Student: The target is a bacterial ketosteroid isomerase-related protein: MGNVEFVKGVYEAFGRGDMSTVLGAMDPAIEWRQAEGNPYRPSGEPWVGPDAILNNLFMRIGNDWDGFKVQPKTYHDAGDTVVVELRYSGTSKATGKGMDAQACHIWGVRDGRIVSFQQYLDTAKVQEVMGIKAAT

The starting nanobody is: EVQLVESGGGLVQAGGSLRLSCAASGFNFLIYVMGWYRQAPGKQRVVVASISIFNNIHYANSVKGRFTISRDNAKNTVYLQMNSLKPEDTAVYYCARLRNSDRDSVLSWGQGTQVTVSS

Structure prediction before any mutation:
């Protein structure tokens, strides 16, 4: 199985709510980075390990959004790295506003496991939809 | 031990409302899709609604617009708000834990709660 096919399988599991498969695909020491300015981790410093990602990111998304979806558009095969152009969508519970935000994910893959993740994201759109004032 | 405990069933007149609750314990609630199924007398158990951690929801066509599923991840609880009830909604309603949104992925069932809708 090529790395693009592997990453596609992770997005498919995510889309159907199969969190066991998503978390099980991660290396125990995975470094997971959000875009700087993302309200869930504005610094861009990583979470390490699947439990940190579940409890500090996925749970909070579930609390804050209705119908949160990740919609992959284009996959780029860069060997041990897979780059994905995508959109985020969902409705903020706090504001009732809908989001449709461009994003890019960079997946590091080693030995059939995800070892790193880096998000790039339209954080201005996310902050606006959530009703959060941007830091200046 | 996995437990799913339904409550809120009962007898209600057609056009009325009920809210079912399902308290979950003994597993990591966050990583599962949760659902409501129902079984009318002499019928197969069928999906009513399901909800992911990210509030991606499926409804059976027969209940769309009348029923609302929700989950509270902090309280490990899933709800079914049933409005505009009809006699054909009469069934035992079961809370379910699913691996994913695929209907044949049910891992655990609750004991069921009876809903009876009188005309």
């Amino acid at each position: 199985m090529g790395n693009v096919e592997f990453v596609k399988g992770v997005y498919e599991a995510f889309g159907r709510g199969d969190m066991s498969t998503v978390l099980g695909a991660m290396d125990p020491a995975i470094e997971w980075r959000q875009a700087e300015g993302n309200p869930y981790r504005p610094s861009g410093e990583p979470w390490v390990g699947p439990d940190a990602i579940l409890n500090n990111l996925f749970m909070r998304i579930g609390n804050d959004w209705d119908g949160f979806k990740v919609q992959p558009k284009t996959y780029h095969d860069a060997g041990d790295t897979v780059v994905v152009e995508l959109r985020y969508s969902g409705t903020s519970k706090a504001t009732g506003k809908g989001m449709d935000a461009q994003a890019c994910h960079i997946w590091g893959v080693r030995d059939g496991r995800i070892v790193s993740f880096q998000q790039y994201l339209d954080t201005a759109k996310v902050q606006e939809v959530m009703g959060i004032k941007a830091a200046t | 031990e996995v437990q799913l405990v339904e409550s809120g069933g009962g007898l209600v007149q057609a056009g009325g409302s009920l809210r079912l609750s399902c308290a979950a314990s003994g597993f990591n609630f966050l990583i599962y899709v949760m659902g409501w199924y129902r079984q009318a007398p002499g019928k197969q158990r069928v999906v009513v609604a399901s909800i992911s951690i990210f509030n991606n929801i499926h409804y059976a066509n027969s209940v769309k617009g009348r029923f609302t599923i929700s989950r509270d991840n902090a309280k490990n609880t899933v709800y079914l708000q049933m409005n505009s009830l009809k006699p054909e909604d009469t069934a035992v309603y079961y809370c379910a834990r699913l691996r994913n949104s695929d209907r044949d992925s049910v891992l655990s069932w609750g004991q069921g709660t009876q809903v009876t809708v009188s005309s």

How does it sit on the target?

Tutor: All structures and binding effects here are computed, not measured. Numbering runs sequentially along each chain, without an antibody scheme.

In CDR2, Phe54 nestles among the target's Phe14, Met19, Phe58, Ile61 and Phe68, with Ile53 alongside. The binder's Phe54, Asn55 and Asn56 also hydrogen-bond to the target backbone between Gly62 and Phe68. In CDR1, Leu30 and Ile31 together cover the target's Met19, Leu54 and Met59, while CDR3 meets the target's Arg16 and Asp18.

Student: In the first trial, does R99K reduce the binder's affinity?

Tutor: No, predicted affinity increases. In CDR3, Arg99 only grazes the target's Gly17 and Asp18, whereas Lys99 forms a salt bridge with that aspartate and hydrogen-bonds to the target's Ser20 and Thr21. These polar contacts probably explain the gain. The variant becomes the template, the best design so far, on which new replacements are made.

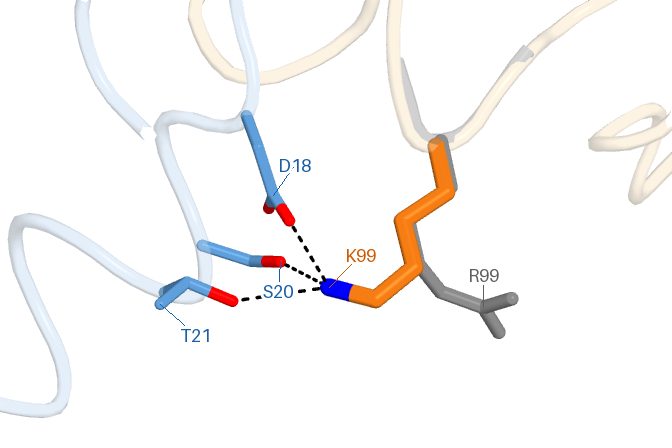
R99K beside target Asp18, Ser20 and Thr21, with the old side chain gray, the new one orange and target residues blue. Throughout, dashed lines are the polar contacts of just the one model drawn; the text goes by what most predictions agree on, which may be fewer bonds.

Student: How does F54Y/K99H compare with the template?

Tutor: It probably underperforms by a wide margin. No reliable pose emerges, so contacts cannot explain why. Tyrosine adds a hydroxyl where the target is hydrophobic, and histidine is shorter than lysine and mostly uncharged, so either could be responsible.

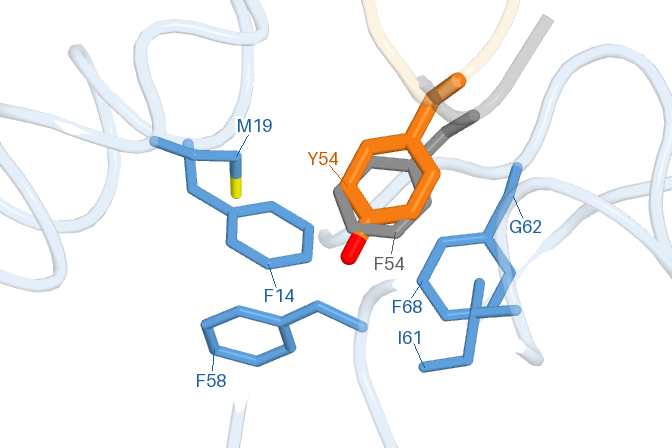
F54Y among target Phe14, Met19, Phe58, Ile61 and Phe68.

Student: Does I53F/S101I show enhanced affinity over the template?

Tutor: No, predicted affinity is greatly diminished. The binder's Ile53 rests against target Met19 and Phe58; the bulkier Phe53 trades Met19 for Met59, and the binder's Leu30 loses target Leu54. In CDR3, Ile101 keeps the backbone pairing with target Arg16 but lacks serine's additional hydrogen bond. Both changes may matter.

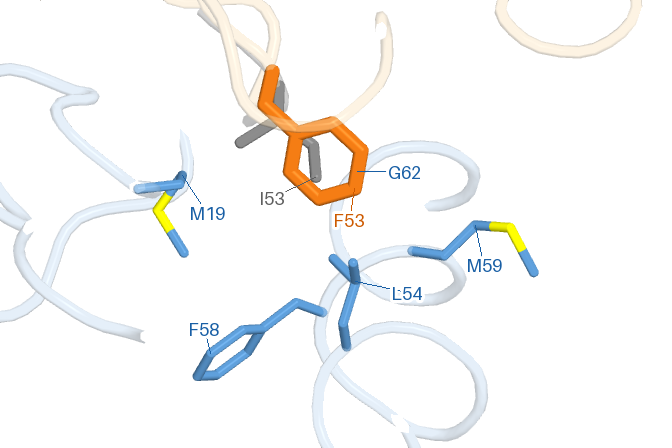
I53F near target Met19, Leu54, Phe58 and Met59.

Student: Does L30W/F54P reduce affinity?

Tutor: Yes, modelled affinity falls sharply, and there is no trustworthy pose to inspect. Proline removes both the aromatic ring and the backbone NH of the binder's Phe54, while tryptophan may crowd the target's Leu54 and Met59. Their effects cannot be separated.

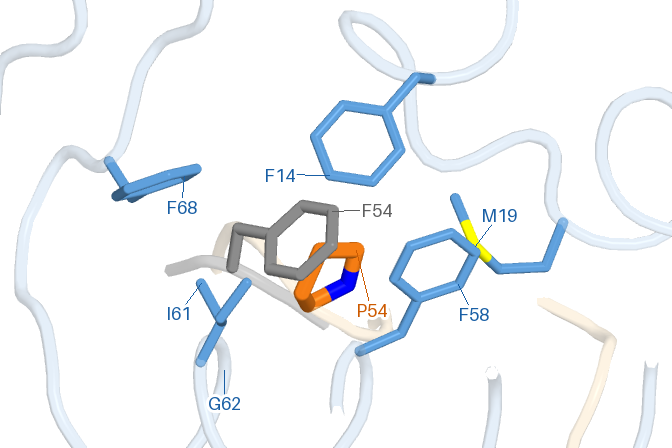
F54P with target Phe14, Met19, Phe58, Ile61 and Phe68.

Student: How would you evaluate K99L against the template?

Tutor: It probably performs far worse. The binder's Leu99 merely brushes target Gly17 and Asp18, and lysine's salt bridge and hydrogen bonds are gone. Since this replacement comes alone, it is good evidence that those polar contacts matter.

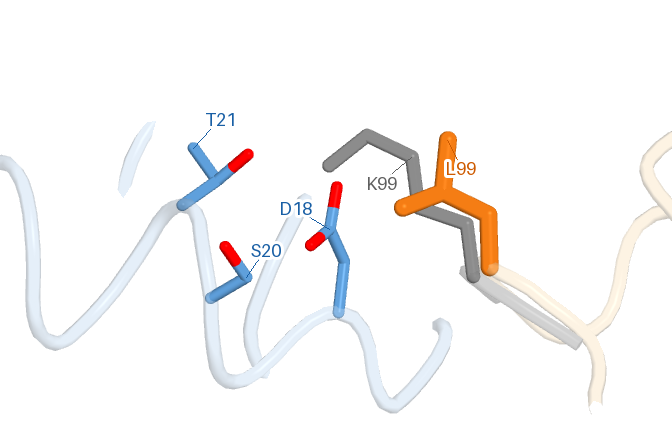
K99L beside target Asp18, Ser20 and Thr21.

Student: Does F54D enhance affinity?

Tutor: No, expected affinity is much diminished, and the binder cannot be placed with confidence. The likely reason is that a small, charged aspartate cannot fill the hydrophobic pocket that phenylalanine occupies, and is costly to bury away from water.

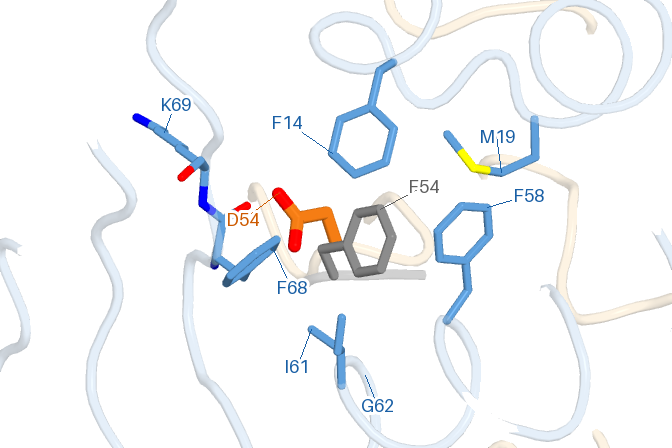
F54D laid onto the template's pose, among target Phe14, Met19, Phe58, Ile61 and Phe68.

Student: Does I31L/N100D weaken binding?

Tutor: No, predicted affinity rises, making this the new template. In CDR1, Leu31 keeps target Met19 and Leu54 and exchanges Ser20 for the more hydrophobic Leu23. In CDR3, Asp100 retains asparagine's contacts and adds a salt bridge to target Arg16, though it lies near the like charge of target Asp18. Either replacement, or both, could supply the gain.

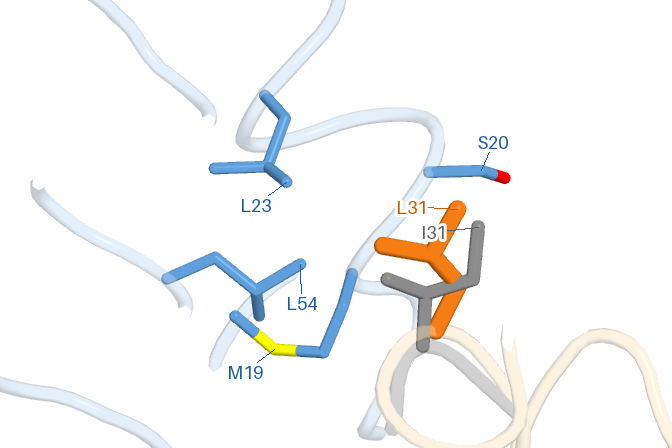
I31L near target Met19, Ser20, Leu23 and Leu54.

Student: How does L30V/N55P fare against this template?

Tutor: It probably falls far short. The binder's Val30 still touches target Leu54 and Met59, but its Pro55 loses asparagine's hydrogen bonds to the backbone of target Gly62 and Trp65. Next door, Phe54 loses its backbone bonds to target Gly67 and Phe68, and the binder's Ile53 shifts from target Phe58 to Met59. This suggests that proline distorts CDR2, although valine may contribute to the loss.

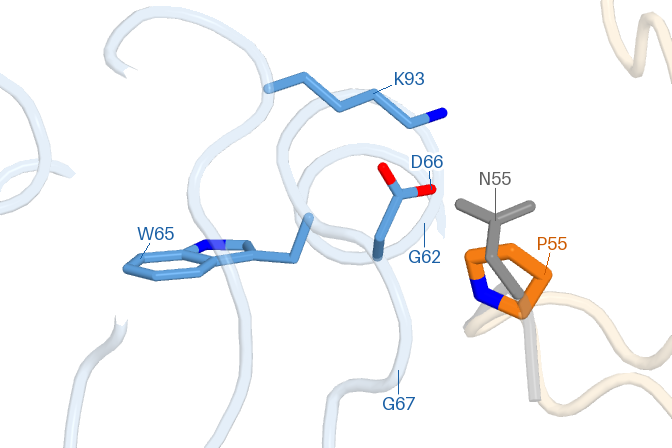
N55P beside target Gly62, Trp65, Asp66 and Gly67.

Student: Does S52E bind more tightly than the template?

Tutor: No, computed affinity is diminished. In CDR2, Ser52 hardly reaches target Gly17, while Glu52 rests against it, so the contacts do not explain the drop. Perhaps a charge without a partner is unwelcome there.

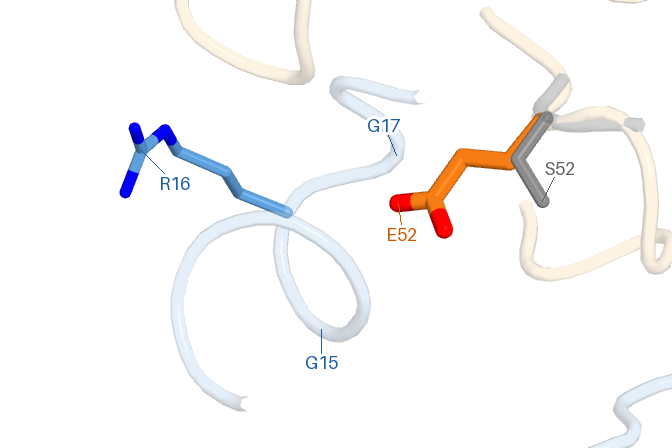
S52E near target Gly15, Arg16 and Gly17.

Student: Does N56S/K99S/S101Q reduce affinity?

Tutor: Yes, predicted affinity drops steeply. The binder's Ser56 gives up asparagine's hydrogen bonds to target Phe68 and Lys69, and its Ser99 loses the salt bridge to target Asp18. Its Gln101 keeps the backbone bond to target Arg16. The short serines seem unable to reach the old partners, but this trial isolates no single replacement.

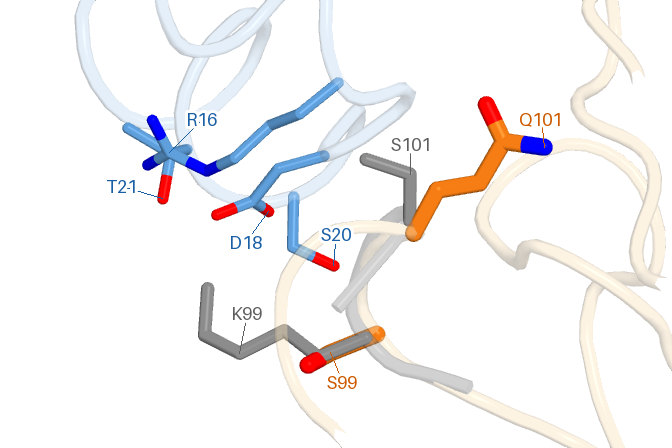
K99S/S101Q with target Arg16, Asp18, Ser20 and Thr21.

Student: How does I53L/K99R/S101D compare with the template?

Tutor: It probably outperforms it, and becomes the template. The contacts offer little explanation: the binder's Leu53 still meets target Met19 and Phe58, its Asp101 still pairs with the backbone of target Arg16, and its Leu31 even loses target Leu23. Extra negative charge near that arginine might help. Notice that the binder's Arg99, unlike in the starting design, now bonds to target Asp18 and Thr21, as the lysine it replaces does.

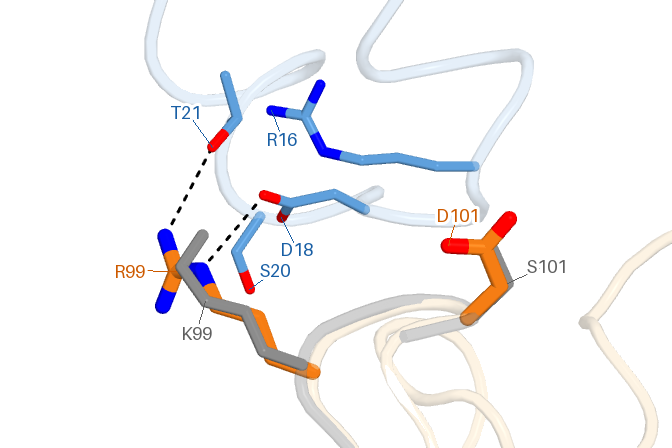
K99R/S101D with target Arg16, Asp18, Ser20 and Thr21.

Student: Does L30D/F54L/N56D show enhanced affinity?

Tutor: No, it is predicted to be far lower, with no dependable pose. On the binder, Asp30 brings charge to a hydrophobic contact, Leu54 offers less bulk than phenylalanine, and Asp56 lacks asparagine's side-chain hydrogen-bond donor. Any of these could hurt.

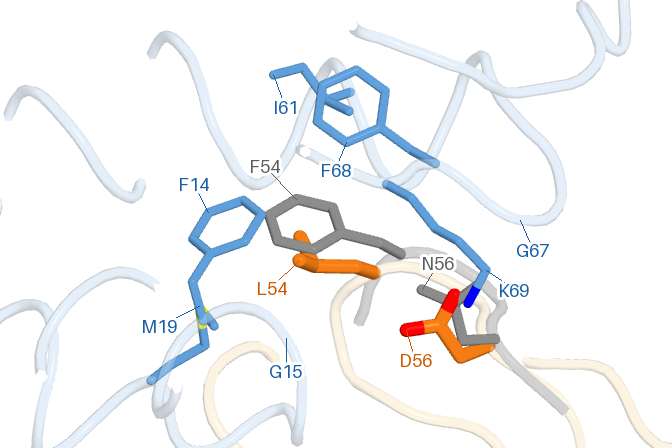
F54L/N56D laid onto the template's pose, near target Phe14, Met19, Ile61, Phe68 and Lys69.

Student: Does N55G/R99K lower affinity?

Tutor: Yes, modelled affinity decreases. The binder's Gly55 keeps the backbone bond to target Gly67 but, having no side chain, loses the bonds to target Gly62 and Trp65 and the contact with Asp66. Its Lys99 preserves the salt bridge to target Asp18, so glycine is the likelier cause.

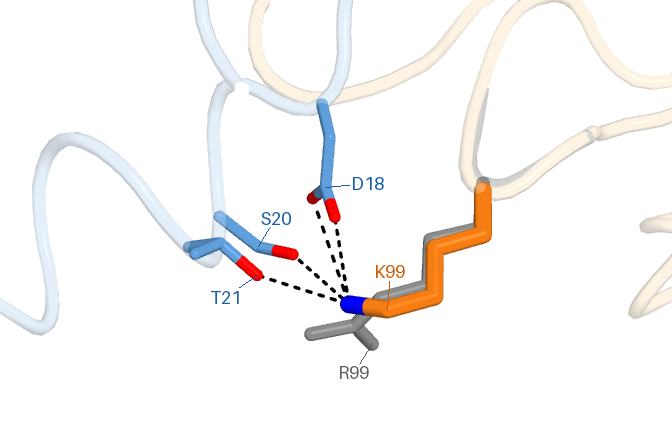
R99K beside target Asp18, Ser20 and Thr21.

Student: How does R99K alone compare with the template?

Tutor: It probably matches it, and the template keeps Arg99. Both side chains engage target Asp18 and Thr21. Lysine also bonds to target Ser20, and the binder's Leu31 regains target Leu23, without evident benefit. This points to N55G as the cause of the previous loss, and suggests that the earlier triple replacement owes its gain to I53L, S101D or both.

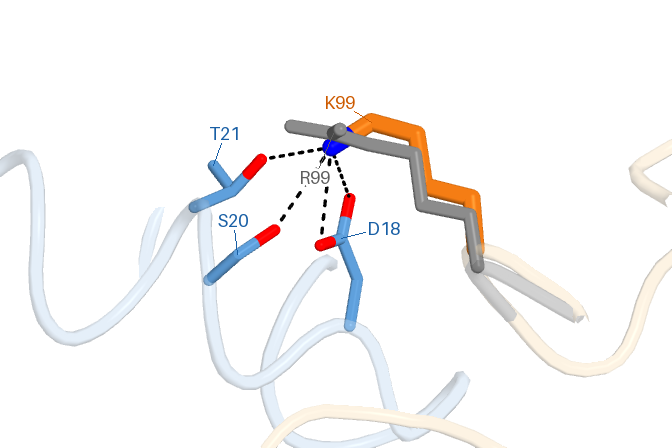
R99K with target Asp18, Ser20 and Thr21.

Student: Does L53V/D100Q improve on the template's affinity?

Tutor: No, expected affinity is greatly diminished. The binder's shorter Val53 keeps target Met19 but loses Phe58. Its neutral Gln100 hydrogen-bonds to target Arg16 in place of the salt bridge. Both losses plausibly count, and relieving the repulsion from target Asp18 apparently does not make up for them.

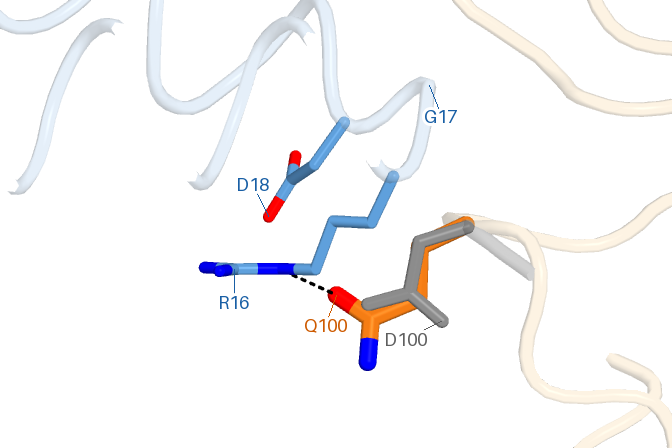
D100Q near target Arg16, Gly17 and Asp18.

Student: Which design ranks highest overall?

Tutor: The one carrying I31L/I53L/N100D/S101D, which has a confidently modelled interface and is predicted to bind far better than the start: EVQLVESGGGLVQAGGSLRLSCAASGFNFLLYVMGWYRQAPGKQRVVVASISLFNNIHYANSVKGRFTISRDNAKNTVYLQMNSLKPEDTAVYYCARLRDDDRDSVLSWGQGTQVTVSS

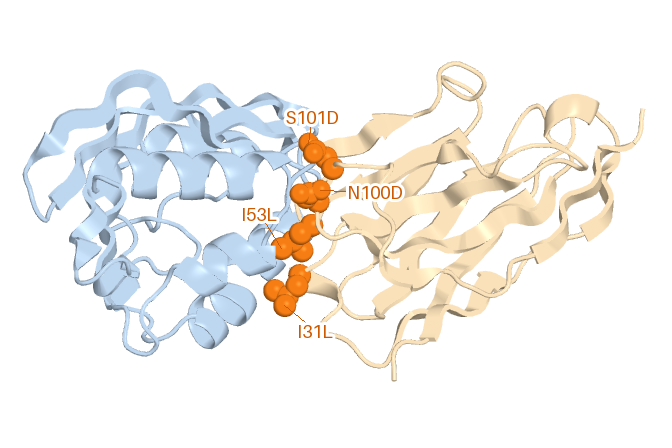
The whole final complex, with the target pale blue, the binder pale orange and side chains that differ from the start as orange spheres.

Student: So what does this target want from a binder?

Tutor: The predictions favor a hydrophobic center with polar contacts around it. On the binder, Phe54 fills the aromatic-rich pocket, supported by leucines at 30, 31 and 53, while Asn55 and Asn56 hydrogen-bond to the target backbone. In CDR3, they favor lysine or arginine at 99, provided it reaches target Asp18, and aspartates at 100 and 101 beside target Arg16. The evidence for those leucines, aspartates and Asn56 comes only from combined replacements.

They disfavor aspartate at binder position 54, leucine at 99, glutamate at 52 and probably glycine or proline at 55. Above all, avoid giving up the binder's Phe54 or its positive charge at 99, since every variant that does either is predicted to bind far worse.